The target was cytokinin riboside 5'-monophosphate phosphoribohydrolase from Candidatus Kaiserbacteria.

Target sequence: MTTDLFANDKDIDQSWRVFTILAEFVQGFDMLRRYGSAVTFMGSARTLPSDPYHQAATELACMLAGEGVTIVTGGGEGIMGAANFGAYRAGGKSIGFNIKLPMEQKLNPYVTESKTFHYFFSRKVMLAYASEVYVFFPGGYGTFDELLEVLTLVQTRKIERVPIVLYSAEYWNPLVDVFKNVLAARGFINKEDLDLFVVRDTVESSFEYIADAINSRHKKRSRTENEVPTQQPS

Starting nanobody, numbered sequentially along the chain: QVQLVESGGGLVQPGGSLRLSCAASGFTLRSLEMNWYRQVPGQGLEWVTSILGKIFINYADSVKGRFTVSRDNPKSTVSLQMNSLKPEDTGVYYCMASQRGFGPEKHWGQGTQVTVSS

A model of the two together, with the target as the first chain:
Amino acid sequence: MTTDLFANDKDIDQSWRVFTILAEFVQGFDMLRRYGSAVTFMGSARTLPSDPYHQAATELACMLAGEGVTIVTGGGEGIMGAANFGAYRAGGKSIGFNIKLPMEQKLNPYVTESKTFHYFFSRKVMLAYASEVYVFFPGGYGTFDELLEVLTLVQTRKIERVPIVLYSAEYWNPLVDVFKNVLAARGFINKEDLDLFVVRDTVESSFEYIADAINSRHKKRSRTENEVPTQQPS
Amino acid sequence: QVQLVESGGGLVQPGGSLRLSCAASGFTLRSLEMNWYRQVPGQGLEWVTSILGKIFINYADSVKGRFTVSRDNPKSTVSLQMNSLKPEDTGVYYCMASQRGFGPEKHWGQGTQVTVSS
């Protein structure tokens, strides 16, 4: 039996991989410290600019960025590009957490600051911790992967909830029905776990929900400061 | 080099008004949460208000309805309009800019004195 689970290539050093992974986390979190509030947009990389979902993601991101909210995506095309475009158009901060693939991966042109990750799991962690609100537009397996990861993280951390918005009842209700009629009905999740997300069909209602959530979190955080300021030389 | 400078403090009679200003240099306010805190004599630091953008505004219960915070991003300023002032509002008012993320960074001004007294 070969027991070298990590011996696959000329440059493999298992200790070195752990070090690189930690560096990616440090760099990712350091980048996020420069911004105030952030919202992550996820969705299909294939959505064309003429698609109403593309237009909705652009408009929602533009409205949020116009209010000083940083927009975070995976840095690709489609919904990700739409959200970054909305932020860019509003003159706001537009972040892309990109992944290095064997084929060249291009950042969309509307990202103002980026980090390219070598490891999928480092990127997934950074996307899942990047923001105080998560918005999911229709998408494929990658979008579902990210949704289920965030849902699991929120479920296991009931005290530190982050709002999750599923844009489009038409698209998401089939999945929500699986959550309700299969997972909850069979006891694999609690009925209360169906409250971890909201479904919205308009940019306006999505914006109102997100804005209320951000405002509530900011009020709670501002109340916890008790450090006495130090005098600065004049 | 990042600096915040408060101004507009002074002595005012109860029921009066003052407008404080916080001018920022060395950075852009657009994506930062701006805060006002006050140091009340004999007490600790008290949060007064927070603003991000134009719509994410919160006030402490003790000042709600009397104080209004606003920001002018092109001028890199944040203002605090204080109406119906009470002796309890006396203190040193500080402007603070904060960021989010792992290990949040805070930038404080030097403060401006507000005294509400007959």

All structures and binding changes described here were predicted by computation, and none was measured.

The first design, Ile57Phe+Asn58Gln, weakened the modelled interaction relative to the starting nanobody, which remained the template. In the binder's CDR2, Asn58 and the backbone of Ile57 had both hydrogen-bonded to target Asn215. The larger replacements may have disturbed that fit, but no reliable pose emerged.

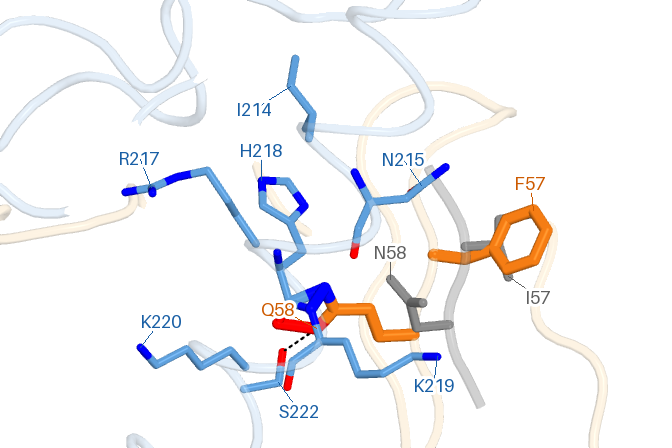
Ile57Phe+Asn58Gln near target Asn215 and Lys219, with old side chains gray, new ones orange and target residues blue. Here and below, any dashes link polar atoms that lie close in one sampled model; the text counts only contacts that most of the models share.

Leu52Pro+Ile57Val also made the modelled interaction weaker. Binder Leu52 had rested against target Gly68 and His218. Proline has less reach and restricts the backbone, so it could have distorted CDR2, although the variant's placement was uncertain.

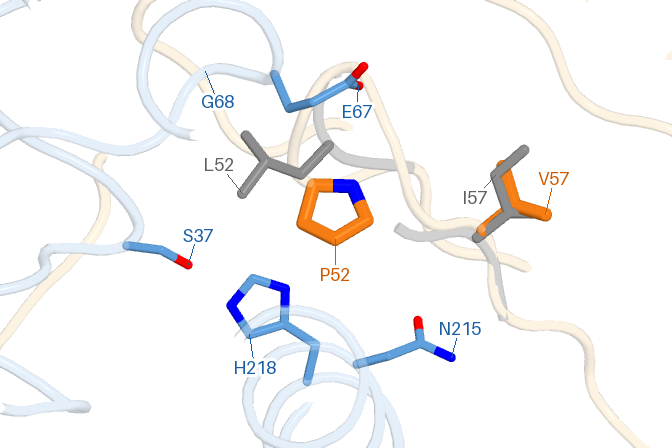
Leu52Pro+Ile57Val laid onto the template's pose, near target Gly68, Asn215 and His218.

Ser50Arg+Arg100Lys left predicted binding about the same, and the template was kept. In a shifted pose, binder position 50 traded a hydrogen bond to target Ser222 for one to His218, while binder Glu33 lost its own bond to that histidine. Lys100 lay against target Tyr35 and Gly36 without the former backbone hydrogen bond. Gains and losses plausibly cancelled.

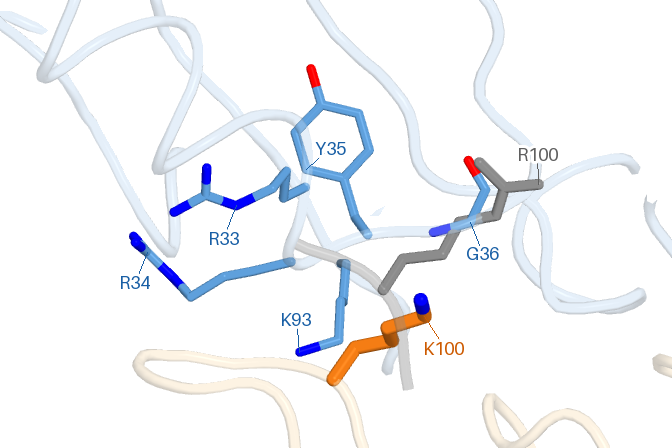
Arg100Lys beside target Tyr35 and Gly36, with the old binder laid onto the new pose.

With Leu52Ile+Phe56Ile, the modelled interaction weakened. The binder's Phe56 ring had covered a largely hydrophobic target patch including Val69, Ala211 and Ile214. Both mutations preserved hydrophobicity, suggesting that shape mattered too, but there was no dependable pose to check.

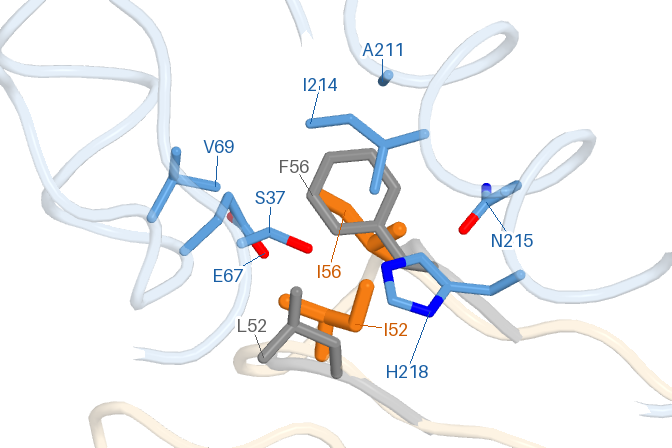
Leu52Ile+Phe56Ile near target Val69, Ala211, Ile214 and His218.

Asn58Arg+Tyr59Phe lowered predicted binding. Binder Asn58 had bonded to target Asn215 and lain against Lys219, which Tyr59 only grazed. Arginine may have put an unwelcome positive charge near that lysine, though the complex could not be modelled with confidence.

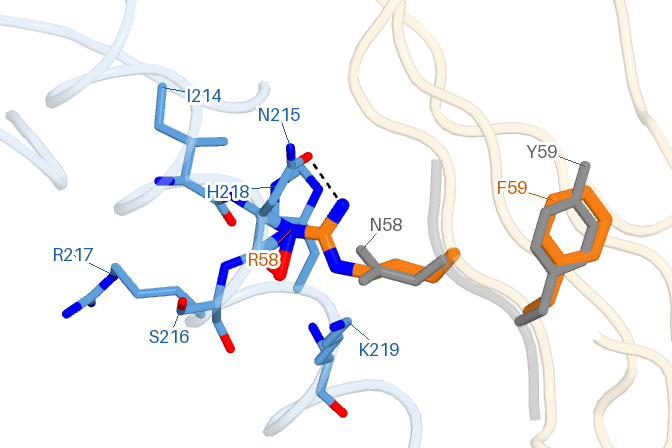
Asn58Arg+Tyr59Phe beside target Asn215 and Lys219.

Thr28Glu+Ile55His made the modelled interaction much stronger, and this design became the template. Binder Ile55 had touched target Glu67 and Phe207, bonding to Glu67 through its backbone. Histidine kept these contacts and added a side-chain hydrogen bond to Glu67 and a backbone bond to target Asn215. Nearby, binder Phe56 reached Phe207 and Tyr59 gained a backbone bond to target Lys219.

A ring that can both pack and donate a hydrogen bond suits a site where an aromatic residue adjoins a carboxylate. Binder position 28 made no lasting contact before or after, so His55 was the likelier contributor, although it was not tested alone.

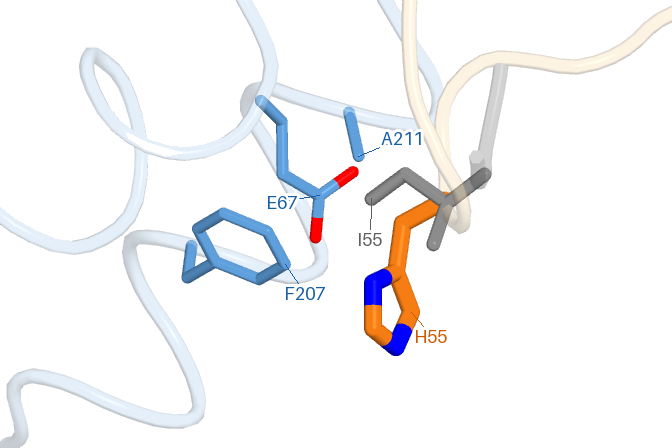
Ile55His with target Glu67, Phe207 and Ala211.

Ile57Thr+Gly101Asp greatly weakened the modelled interaction compared with this new template. Binder position 57 still only brushed target Asn215, and Asp101 found no steady partner. His55, however, lost its contact with target Phe207 and its bond to Asn215, so the cost may have been indirect.

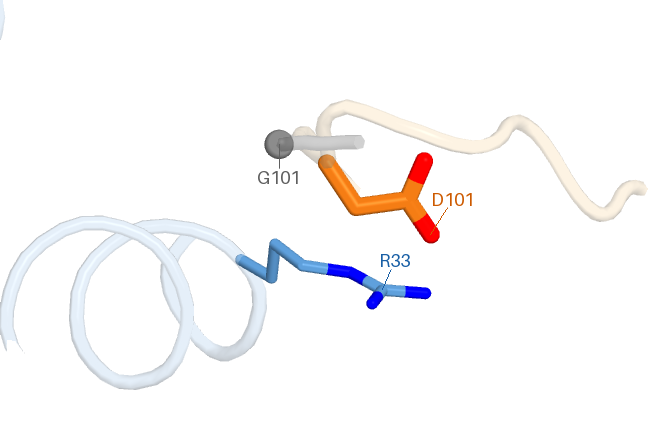
Gly101Asp and target Arg33.

Predicted binding fell steeply with Phe56Ala+Phe102Leu. Alanine removed the binder ring that had spanned target Val69, Phe207, Ala211 and Ile214, while leucine replaced a CDR3 ring that had touched target Phe29. Uncovering the hydrophobic patch was a likely cause, but no trustworthy pose supported that reading.

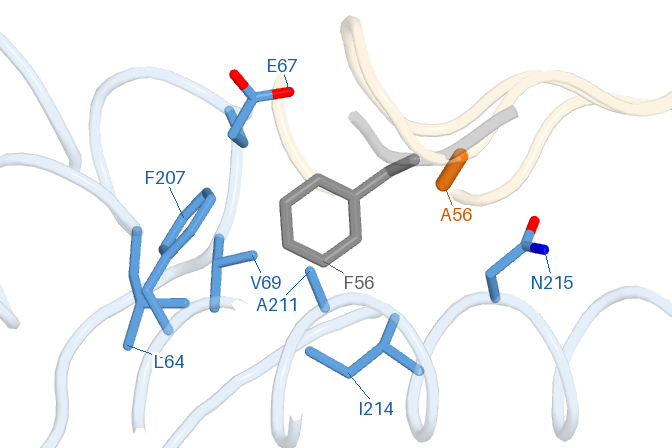
Phe56Ala amid target Val69, Phe207, Ala211 and Ile214.

Gly53Met+His55Arg gave a far weaker modelled interaction. Met53 added packing against target Glu67 and Gly68. Arg55 stayed against Glu67 and Phe207 but lacked histidine's side-chain bond to Glu67 and backbone bond to Asn215. Binder Glu33 also lost its salt bridge to target Arg221. A positive charge near the glutamate apparently could not stand in for a well-placed hydrogen bond.

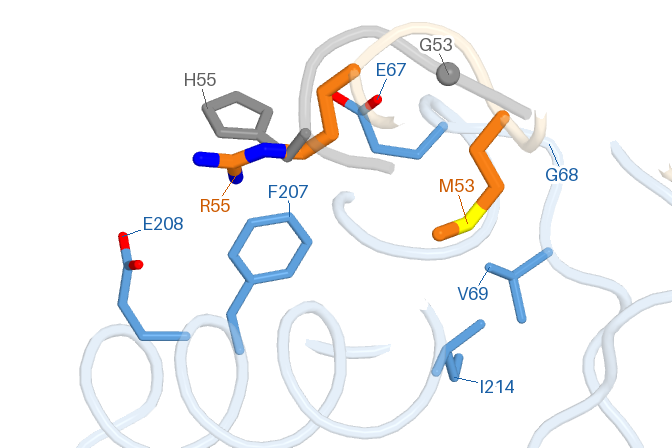
Gly53Met+His55Arg near target Glu67, Gly68 and Phe207.

Gly101His+Phe102Leu strengthened the modelled interaction, and both mutations joined the template. Binder Gly101 had scarcely reached target Arg33, and Phe102 had leaned on target Phe29. Now His101 hydrogen-bonded to the backbone of target His218 and packed against His218 and Arg221, while Leu102 lay against target Arg221 and Glu225.

This part of CDR3 thus engaged the same helical stretch as CDR2, which may have outweighed losing the salt bridge from binder Glu33 to Arg221. Leucine can suit such charged neighbours because their side chains have nonpolar stems. The gain belonged to the pair, since neither mutation was isolated.

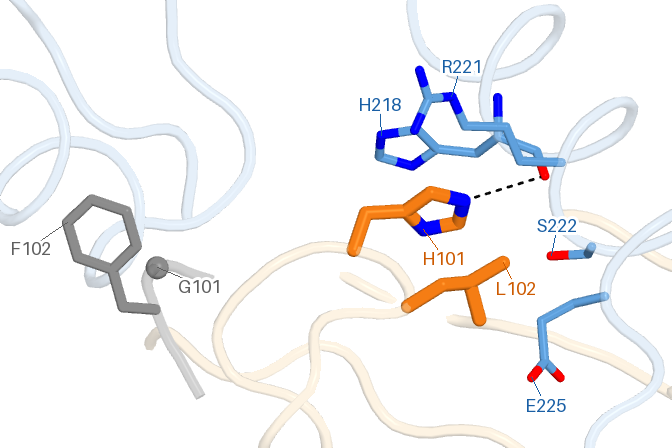
Gly101His+Phe102Leu by target His218, Arg221 and Glu225, with the old binder laid onto the new pose.

After Asn58Ser+Leu102Tyr, the modelled interaction was much weaker. The shorter serine lost the hydrogen bond to the backbone of target Asn215. The pose shifted, Tyr102 settled against target Leu32 and Tyr129, and binder His101 lost its hold on His218 and Arg221. Tyrosine's new contacts seemingly did not repay those losses.

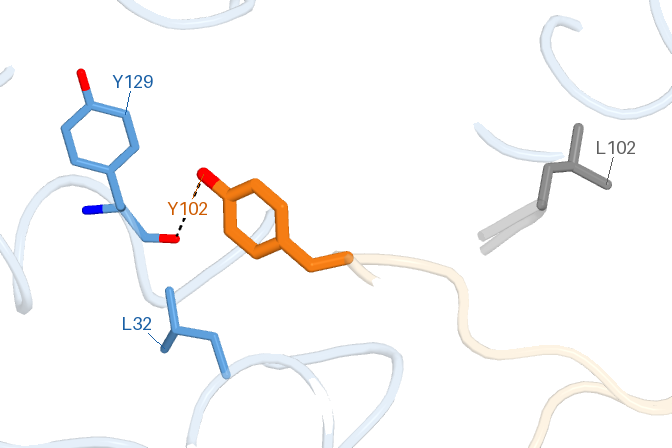
Leu102Tyr with target Leu32 and Tyr129, the old binder superimposed on the new pose.

Phe56Ile+Asn58Asp sharply reduced predicted binding. Ile56 retained much of the hydrophobic patch but missed target Val69. Asp58 formed a salt bridge with target Lys219 while giving up the bond to Asn215's backbone. In the altered pose, binder His55 and Tyr59 lost backbone bonds too, suggesting that the charge pair was a poor exchange for the CDR2 network.

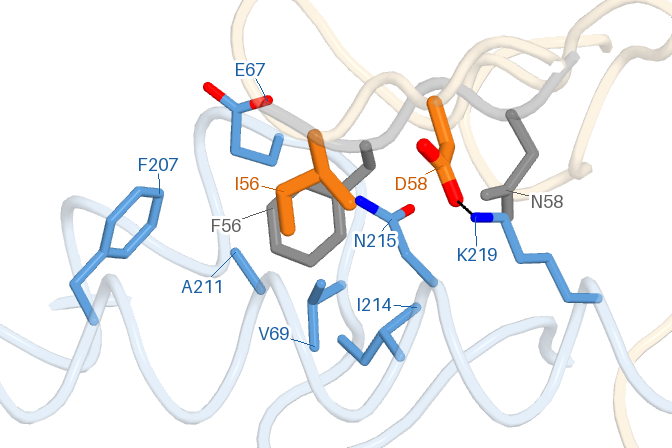
Phe56Ile+Asn58Asp near target Val69, Phe207, Asn215 and Lys219.

The modelled interaction became weaker with Gln99Lys+Gly103Phe. Binder position 99 moved its hydrogen bond from the backbone of target Arg34 to that of Arg33, and Phe103 met target Phe29 and Arg33, where glycine had made no stable contact. Meanwhile binder His101 lost target His218 and Arg221, which perhaps cost more than the added packing supplied.

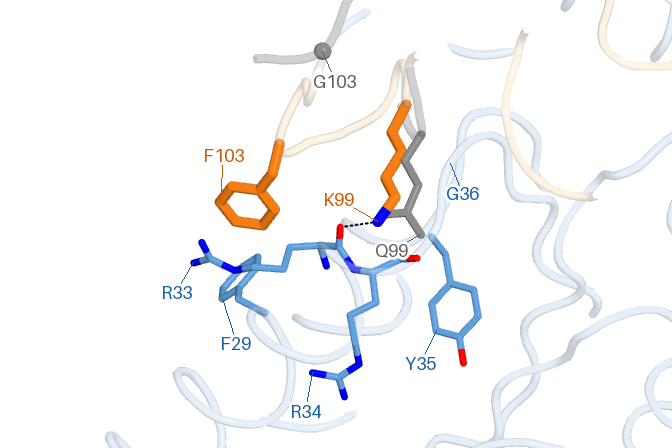
Gln99Lys+Gly103Phe near target Phe29, Arg33 and Arg34, with the old binder laid onto the new pose.

Leu52Tyr+Leu102Phe caused a large drop in predicted binding. Binder Leu52 had sat against target Gly68, and Leu102 against Arg221 and Glu225. Aromatic rings may have been too bulky for this arrangement, but without a reliable pose the cause stayed unresolved.

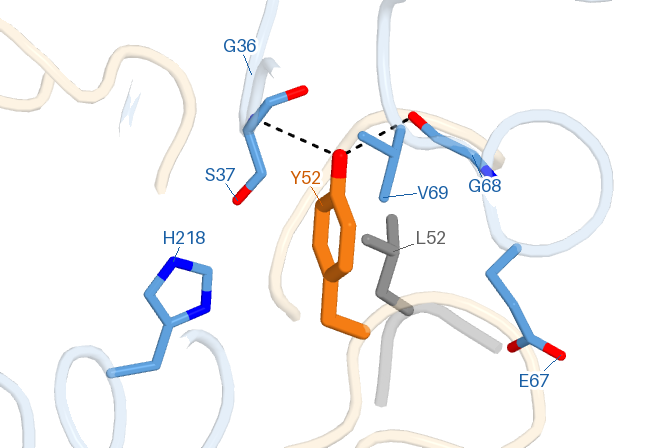
Leu52Tyr beside target Ser37, Gly68 and His218.

Phe56Ile+Gly103Phe left the modelled interaction far weaker. Ile56 touched target Ala211 and Ile214 but no longer Val69 or Phe207, and Phe103 found no consistent partner. Binder His55 and His101 also lost their bonds to target Asn215 and His218, respectively. Isoleucine again appeared to cover the patch less well than phenylalanine.

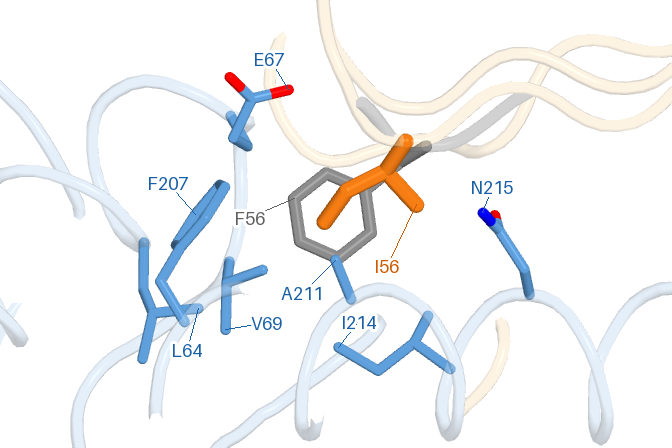
Phe56Ile among target Val69, Phe207, Ala211 and Ile214.

The best design overall carried Thr28Glu+Ile55His+Gly101His+Phe102Leu. Its interface was confidently predicted, and its modelled interaction was much stronger than the starting nanobody's.

Final sequence: QVQLVESGGGLVQPGGSLRLSCAASGFELRSLEMNWYRQVPGQGLEWVTSILGKHFINYADSVKGRFTVSRDNPKSTVSLQMNSLKPEDTGVYYCMASQRHLGPEKHWGQGTQVTVSS

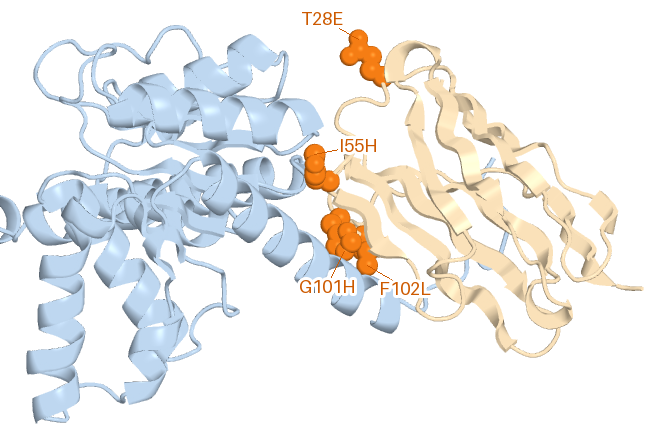
The final complex, with the target pale blue, the binder pale orange and the mutated side chains as orange spheres.

Against this target, the predictions favored a binder anchored through CDR2. Position 55 suited a histidine that could bond to target Glu67 while touching Phe207, and position 56 a phenylalanine spanning the patch around target Val69 and Ile214. Position 58 suited an asparagine bonded to the backbone of target Asn215, and position 52 a leucine against target Gly68. In CDR3, the favored pair was a hydrogen-bonding His101 and an aliphatic Leu102, facing target His218, Arg221 and Glu225.

Because mutations came in pairs, these preferences remained inferences. The predictions disfavored designs that shrank binder Phe56, replaced Leu52 or Asn58, or gained new packing or a salt bridge at the expense of the hydrogen bonds made by His55 and His101.